A small binder for this SRPBCC domain-containing protein had a mixed surface to satisfy. The site combined aromatic and aliphatic side chains from helices and strands with loops rich in acidic and polar residues, so a partner had to cover the greasy parts without stranding polar groups away from water. All the structures and binding outcomes described here came from computation, and none was measured.

The target sequence was: MKELFKTDNHLEPILIVDYEINANCNSVYHAWTELEVFKKWFCPTGFSIVQAEMDLKVGGYFRIHMKSPEGEIYPTKGEYILLDKPNRLVYRDSWDDNRENNEPIITEIIFESLGNKTLMKVYSSFATEKQKENVLSLGITDGWKMFFENLNRVFKEQV

The starting design, a 64-residue minibinder, was: MTLFEHLAEWRKLPEDEAVAEIRRYLRENGRPDDEATVERFLRALELPGGPMVAIFTYLELQKP

Predicted complex (target, then binder):
């Protein structure tokens, strides 16, 4: 049994989003860790990517700066904490700018093999139950599912 | 000023003043300012500061 990533804060509560991907674990892990593939799906529908880079090592970063249809820039950054190919990926999600309210969120992905498919389990931690409830009411689950629908589309097009 | 710049400024206000500013924003953008919509914006002021949450919140708050 795999243990979830632990922090000293004993993060509670946790949100889990499960999603089935029509590709084996190595392919799905590759889609998270190869920049030219990652860029095809790690963006909301209708947004564009205006800057992207990836340094795939523990302590390295990915940077995906997204532009909304209205022109707003979302400079996102992920610091790699754990790279356990093809089973598990952990990164610290934060803003890639100097804004004052830049409290990182830990994102953990566990890739469970279903043979030629993968059950992807995505864990997000929150400081309080109220924060989790608010994020749920504001569509975080549907947002992740949009990204993962885009990910499935990448593999469908590769067939 | 972007929606997320507005949210940052509104977070600094007492709730009654934040509600007034949210209603002004909604009206200026041709959107309904009903209690449910205002409540969604108020909940957004309580969110953690990470970008993915902010992006998903943006998408949700853009809905009519």
């Amino acid at each position: 049994m795999k243990e979830l990533f632990k922090t000293d804060n004993h993060l509670e509560p946790i949100l889990i989003v499960d999603y089935e991907i029509n590709a084996n674990c190595n392919s799905v892990y590759h889609a998270w860790t190869e920049l030219e593939v990652f860029k095809k799906w790690f963006c909301p529908t209708g947004f564009s990517i205006v800057q992207a880079e990836m340094d795939l090592k523990v302590g390295g970063y990915f940077r995906i700066h997204m532009k909304s249809p209205e022109g707003e820039i979302y400079p996102t950054k992920g610091e790699y904490i754990l790279l356990d190919k093809p089973n598990r990926l952990v990164y610290r999600d934060s803003w890639d700018d100097n804004r004052e309210n830049n409290e990182p969120i830990i994102t953990e992905i566990i890739f469970e093999s279903l043979g030629n498919k993968t059950l992807m389990k995505v864990y997000s931690s929150f400081a309080t139950e109220k924060q989790k409830e608010n994020v749920l009411s504001l569509g975080i689950t549907d947002g992740w599912k949009m990204f993962f629908e885009n990910l499935n589309r990448v593999f469908k097009e590769q067939v | 000023m972007t929606l997320f710049e507005h949210l940052a400024e509104w977070r600094k206000l007492p709730e009654d003043e934040a509600v007034a500013e949210i209603r002004r924003y909604l009206r200026e953008n041709g959107r309904p300012d009903d209690e449910a919509t205002v409540e969604r914006f108020l909940r957004a002021l309580e969110l953690p500061g990470g970008p993915m949450v902010a992006i998903f919140t943006y998408l949700e708050l853009q809905k009519p």

The binder presented mainly its fourth helix and the loop before it. In that loop, L47 and P48 lay against the target's V135 and its neighbors. Along the helix, binder P51 met target W95, M52 met F42 and F147, I55 met M66 and Y74, and F56 met W144 and F147. Each step mutated the binder and was compared with the working design, the best one found up to that point.

The first step, L3Q/E46R, sent computed binding down. L3, in the binder's first helix, had made no lasting contact, and E46, in the loop before the fourth helix, had only grazed the target's Q131 and N134. The variant could not be placed reliably on the target. Reversing a charge near target K130 may have been unfavorable, but the two mutations could not be separated.

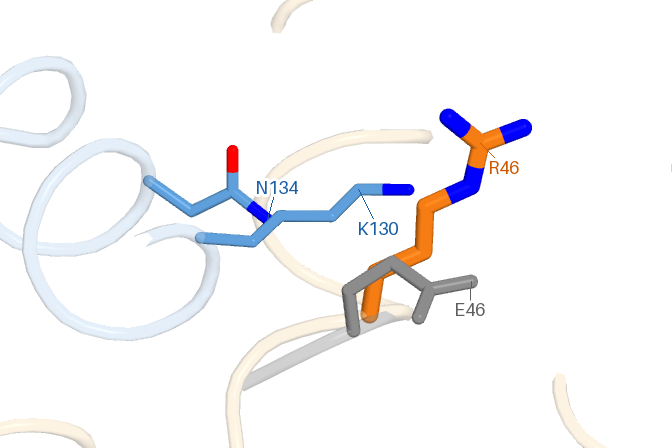
E46R near target K130 and N134, with the variant laid onto the earlier design's pose; in close-ups the old side chain is gray, the new one orange and the target's residues blue. Each close-up shows one of several predicted models, with close polar atoms joined by dashes; the text counts only contacts that most of the models share.

With F56R/Y58R, computed binding also went down. Binder F56 had rested against the target's I140, G143, W144 and F147, while Y58 had lain against target F47, S68 and Y74 and hydrogen-bonded to E70. No dependable pose emerged for the double arginine. A charge in the nonpolar surroundings of position 56 seemed the likelier problem, though this pair could not establish that.

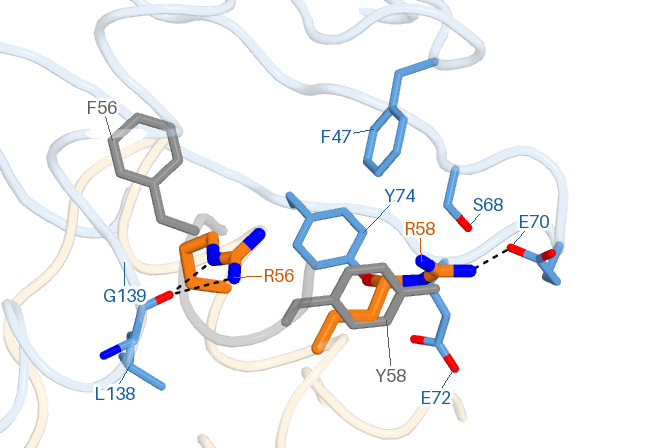
Y58R and F56R with target F47, S68, E70, E72, Y74, L138 and G139.

T2N/E60L lowered computed binding and left the binder's position uncertain. T2, near the binder's N terminus, had touched target E72, and E60, in the fourth helix, had touched target L138. Leucine might have been expected to suit a leucine neighbor, and the old contacts did not explain the loss.

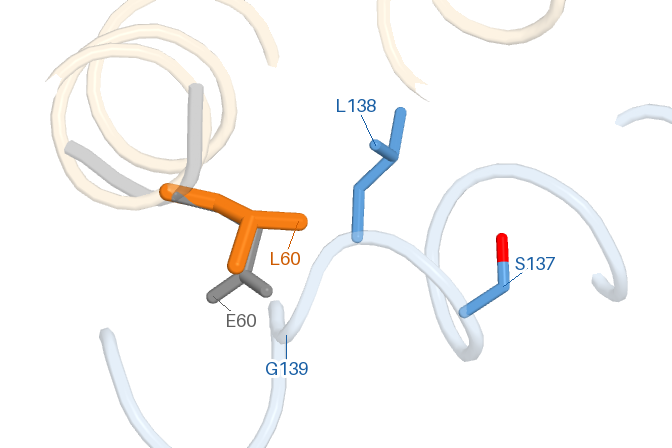
E60L beside target S137, L138 and G139.

Y58K on its own left computed binding about level. The lysine gave up the tyrosine's contacts with target F47 and S68 but kept Y74, and formed salt bridges with E70 and E72. Binder I55 meanwhile picked up target F47. Charge pairing apparently made up for the lost ring, and the starting design remained the working design.

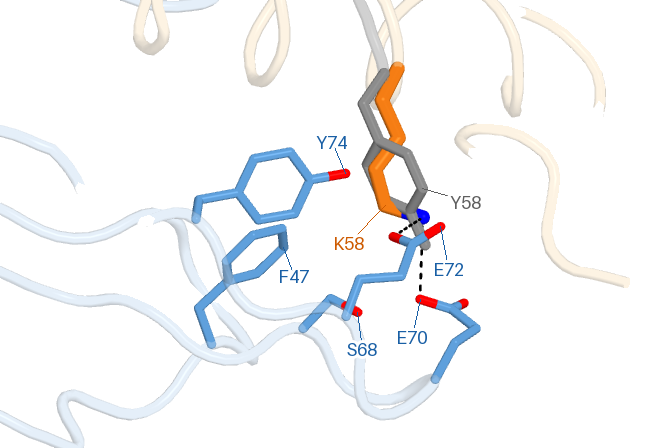
Y58K among target F47, S68, E70, E72 and Y74.

Computed binding fell with P51Y/E60W. P51, at the start of the binder's fourth helix, had nestled against the target's T76, D93, S94 and W95, and E60 had contacted target L138. The variant had no trustworthy pose. Proline is compact and suits a helix's first turn, so tyrosine may have crowded that spot, although the tryptophan could also have been responsible.

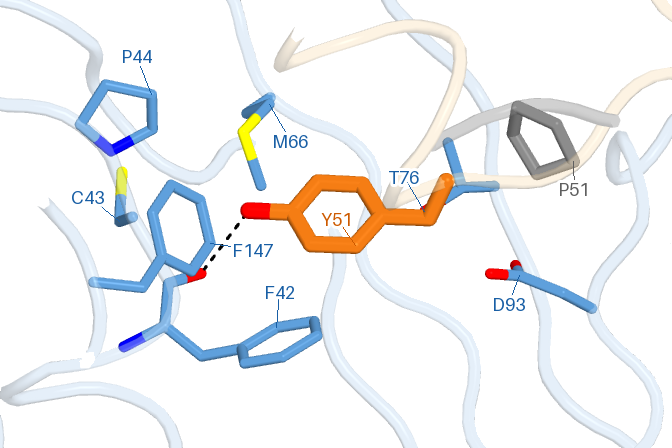
P51Y with target F42, C43, P44, M66, T76, D93 and F147.

F56Y added only a hydroxyl, yet computed binding went down and the model no longer settled on a convincing complex. The phenylalanine had been surrounded by the target's I140, G143, W144 and F147. I inferred that this pocket had little room for an extra atom, or no partner to repay a hydroxyl for leaving water.

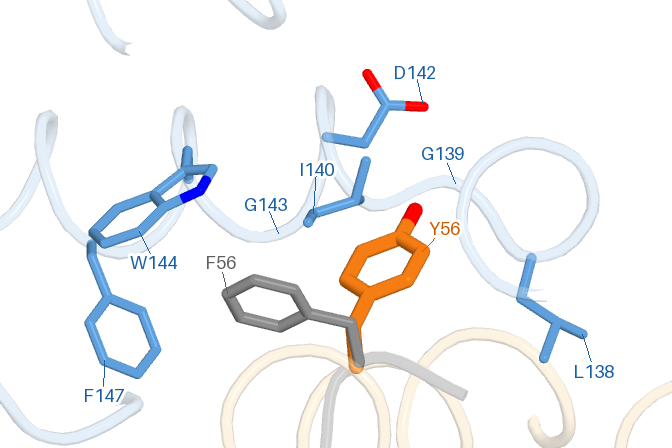
F56Y with target L138, G139, I140, D142, G143, W144 and F147.

When G50A/Y58K was tried, computed binding went up. G50, just ahead of the fourth helix, had only brushed the target's D93, W95, E103 and I105, whereas alanine pressed against P104 and I105. Neighboring binder G49 gained a backbone hydrogen bond to target E103, and K58 paired with target E70 while lying on Y74. Since Y58K alone had been neutral, the gain probably came from the alanine, alone or in concert with the lysine. Its methyl may have both filled a gap and stiffened the loop. Both mutations entered the working design.

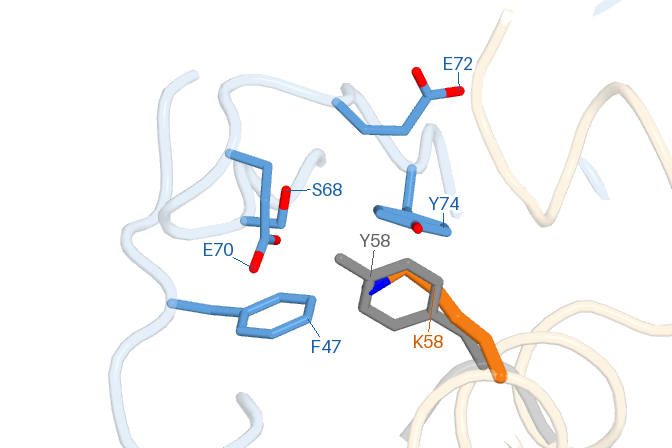
Y58K with target F47, S68, E70, E72 and Y74.

K12L/R40F drove computed binding sharply down. K12, in the first helix, had been just within reach of target E100, and leucine made no persistent contact. At position 40, in the third helix, phenylalanine lay on target L138, which arginine had merely skimmed. Elsewhere, binder P48 lost target F126 and G49 lost its bond to E103. Removing two positive charges may have hurt near acidic target loops, but neither mutation was tested alone.

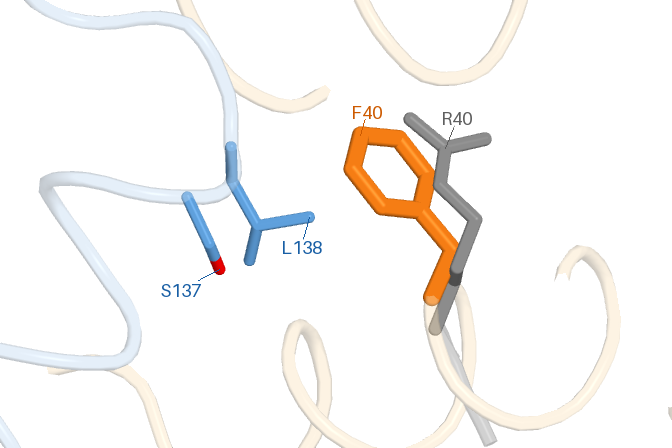
R40F next to target S137 and L138.

F4E raised computed binding and was carried forward. The phenylalanine, in the binder's first helix, had leaned on the target's Y74 and W95, while the glutamate made only glancing contact with W95 and R99. Binder K58 gained contact with target F47. An acid near target R99 was chemically reasonable, but such faint contacts did not fully account for the improvement.

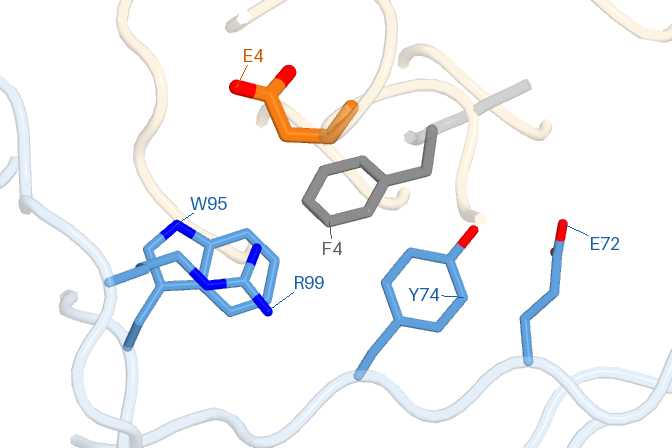
F4E with target E72, Y74, W95 and R99.

Tested singly, F56R brought computed binding down steeply. The phenyl ring had again occupied the pocket formed by target I140, G143, W144 and F147, and the arginine variant could not be positioned with confidence. This mutation was therefore harmful by itself, presumably because it put a strongly hydrated charge where a nonpolar ring had fitted.

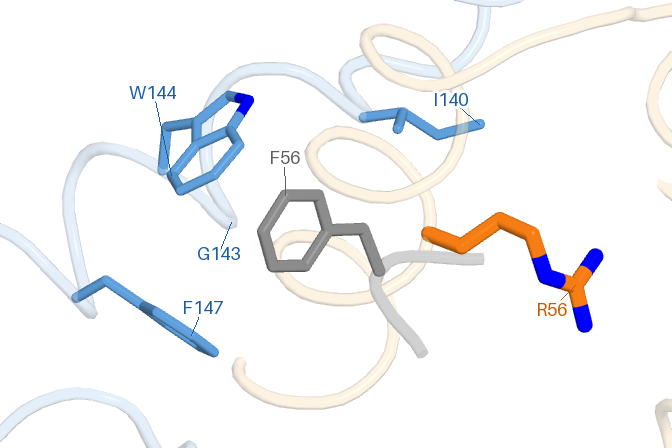
F56R with target I140, G143, W144 and F147, the variant laid onto the earlier design's pose.

Computed binding declined with K58H. Lysine had lain across the target's F47 and Y74 and formed salt bridges to E70 and E72. Histidine touched target S68 and Y74 and hydrogen-bonded to E70 and Y74. Being shorter and mostly uncharged, it seemed to supply neither the lysine's charge pairing nor the broad ring surface of the original tyrosine.

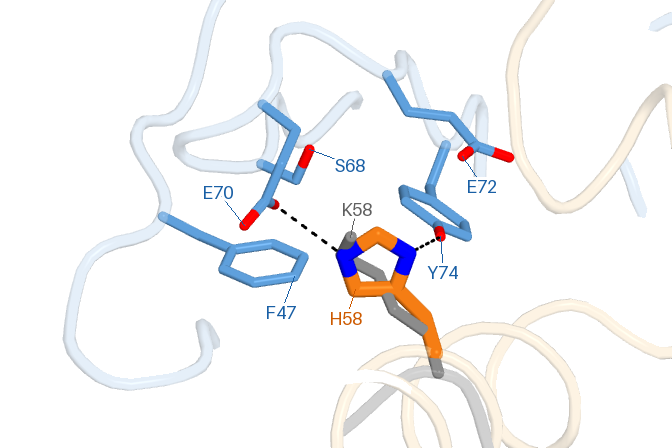
K58H among target F47, S68, E70, E72 and Y74.

R40I/P48S produced a large drop in computed binding. Isoleucine at position 40 contacted target L138, as the arginine did in this working design. The clearer change was in the loop, where P48 had fitted against the target's I105, F126 and Q131 and serine offered only a hydrogen bond to E103. Losing proline's nonpolar ring and rigidity was a plausible cause, but so was losing R40, now replaced in a second poorly performing pair.

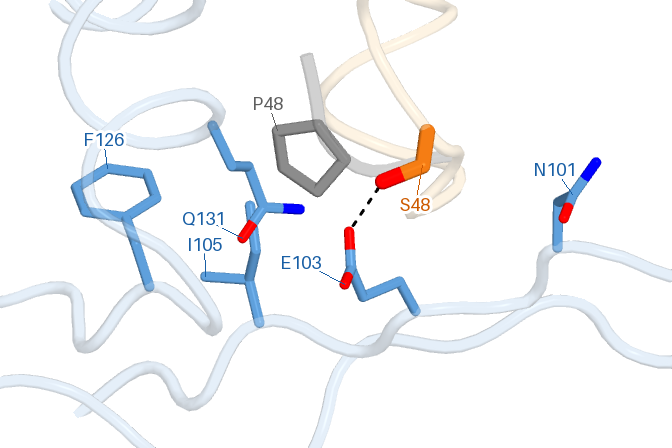
P48S with target N101, E103, I105, F126 and Q131.

After R43H/A50L, computed binding was again far lower. R43, in the third helix, had hydrogen-bonded to the target's N134 and S137, and histidine kept only the contact with L138. Leucine at position 50 reached target N101, E103 and P104 in addition to I105. The broader contact did not rescue the pair, which may have suffered from the lost hydrogen bonds, from crowding in the loop, or from both.

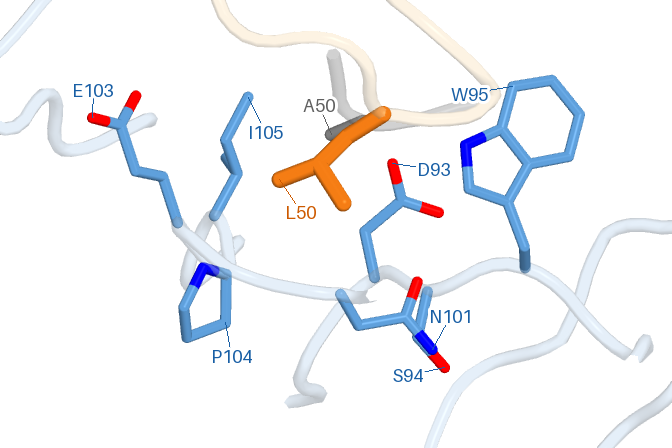
A50L with target D93, S94, W95, N101, E103, P104 and I105.

V53I moved computed binding up. Valine, in the fourth helix, had scarcely reached target I105, and isoleucine's extra carbon let it sit firmly there, which suggested that a small hydrophobic gap had been filled. Farther away, binder E4 gained contact with target W95 and a salt bridge to R99, and binder E46 gained a backbone hydrogen bond with target N134. This variant became the working design.

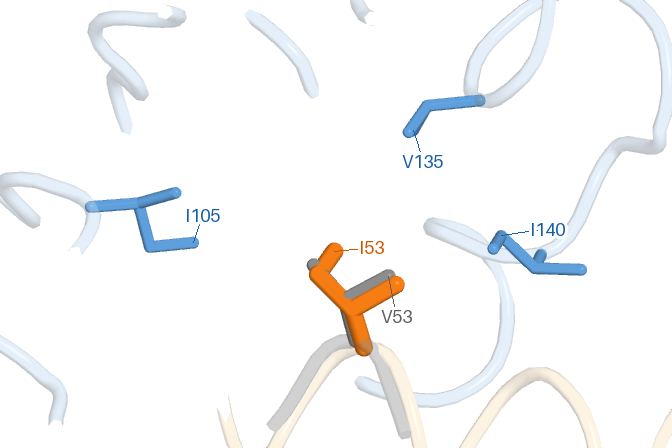
V53I with target I105, V135 and I140.

F41Y made no real difference to computed binding and was not kept. Neither ring at this third-helix position had a sustained contact with the target. Binder E46 gained a salt bridge to target K130, while R43 and E46 lost backbone hydrogen bonds with target N134. Away from the interface, an added hydroxyl evidently mattered little.

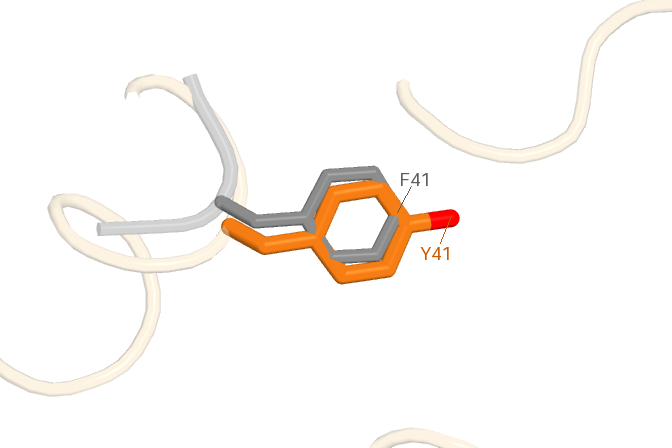
F41Y, with no target residue close enough to be drawn.

With F56V, computed binding went down a long way. Valine still touched the target's I140 and G143, and added G139, but it no longer reached W144 or F147. Binder E4 also lost its hold on target W95 and R99. Together with the tyrosine and arginine results, this suggested that the pocket needed a side chain both nonpolar and large enough to meet its aromatic wall.

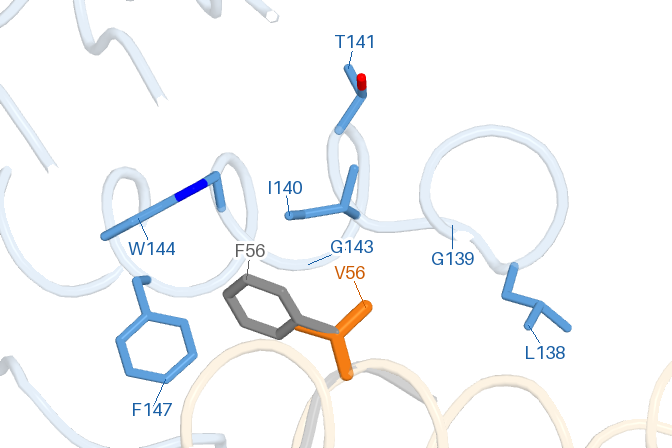
F56V with target L138, G139, I140, T141, G143, W144 and F147.

T57I/L59V, both in the fourth helix, also cut computed binding heavily. Position 57 only skimmed target I140 with either residue. L59 had contacted target P44, and valine added F47 and M146, while binder R43 and E46 lost their backbone bonds with target N134. The added contacts did not explain the fall. Valine's weaker helix preference might have contributed, but that was conjecture.

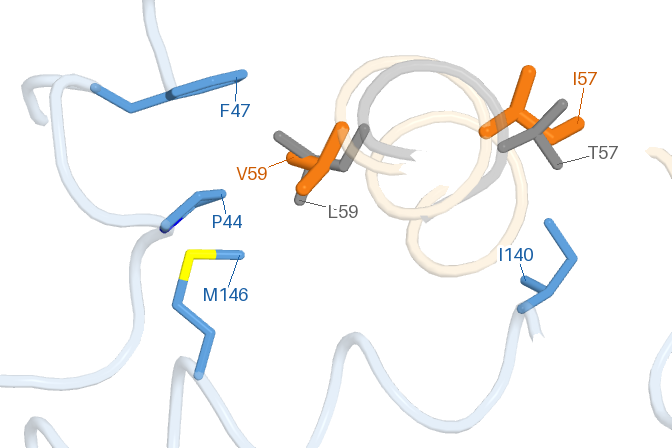
L59V and T57I with target P44, F47, I140 and M146.

Computed binding held roughly steady with L59I. Isoleucine kept the leucine's contact with target P44 and added F47, while binder P48 lost target V135 and I55 lost M66. The position thus appeared to tolerate a branched side chain of leucine's size, and the working design stayed as it was.

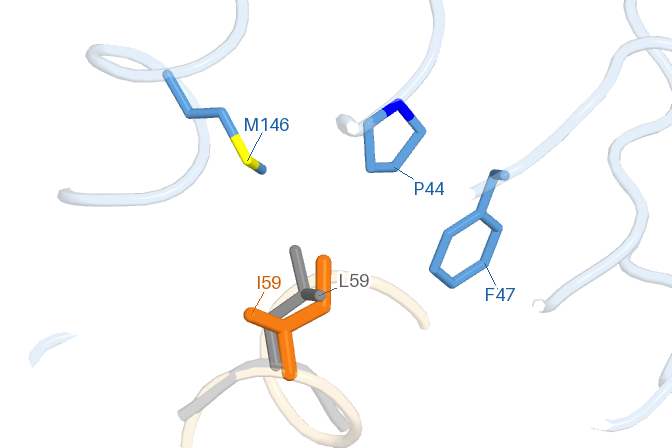
L59I with target P44, F47 and M146.

T57I alone took computed binding down, though less than it had with L59V, suggesting that the valine had added to the damage. Like threonine, isoleucine made only marginal contact with target I140. The salt bridge from binder E4 to target R99 disappeared, as did the backbone bonds from binder R43 and E46 to target N134. The mutation may have nudged the whole pose, but its local contacts offered no explanation.

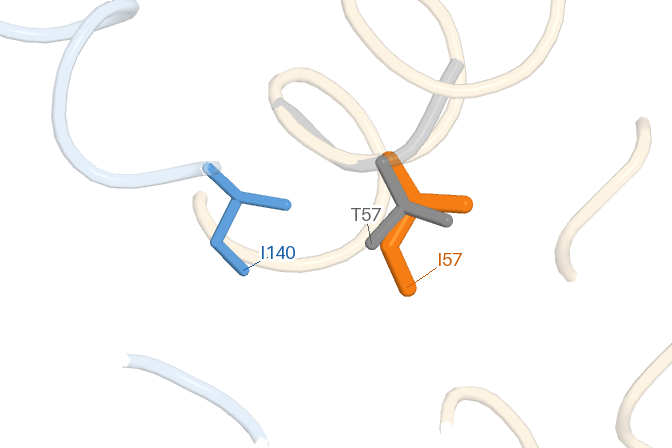
T57I near target I140.

The best design overall carried F4E/G50A/V53I/Y58K. Its computed binding was far above that of the starting design, and its interface was predicted with confidence.

Its sequence was: MTLEEHLAEWRKLPEDEAVAEIRRYLRENGRPDDEATVERFLRALELPGAPMIAIFTKLELQKP

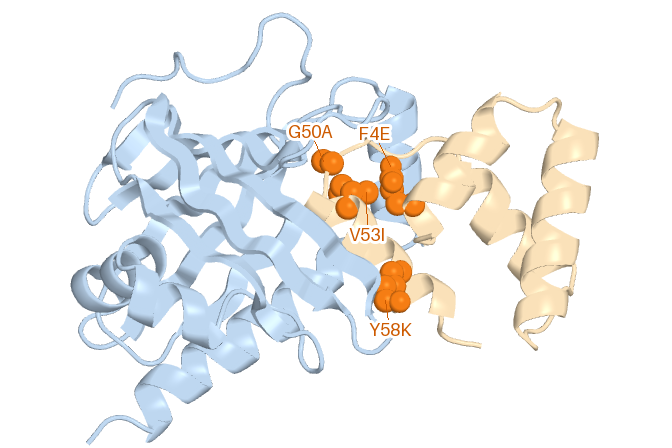
The whole final complex, with the target pale blue, the binder pale orange and the side chains that differ from the start as orange spheres.

Taken together, the predictions favored a closely fitted nonpolar center. The firmest preference was for phenylalanine at binder position 56, against target I140, G143, W144 and F147, where tyrosine, arginine and valine all lowered computed binding. Around target I105 they favored modest additions, isoleucine at binder 53 and probably alanine at 50. Binder L47, P48, P51, M52 and I55 carried much of the remaining packing, although none was mutated alone, and leucine or isoleucine served at 59.

At the margins, the predictions favored complementary charge or accepted it without cost. Glutamate at binder 4, near target R99, did better than phenylalanine. Lysine at 58, facing target E70 and E72, matched tyrosine and outperformed histidine. They argued against isoleucine in place of binder T57 and, less certainly because the mutations came in pairs, against replacing the binder's prolines at 48 and 51, its arginines at 40 and 43, or E60. Adding hydrophobic bulk at the rim never raised computed binding, even when it brought more of the target into contact.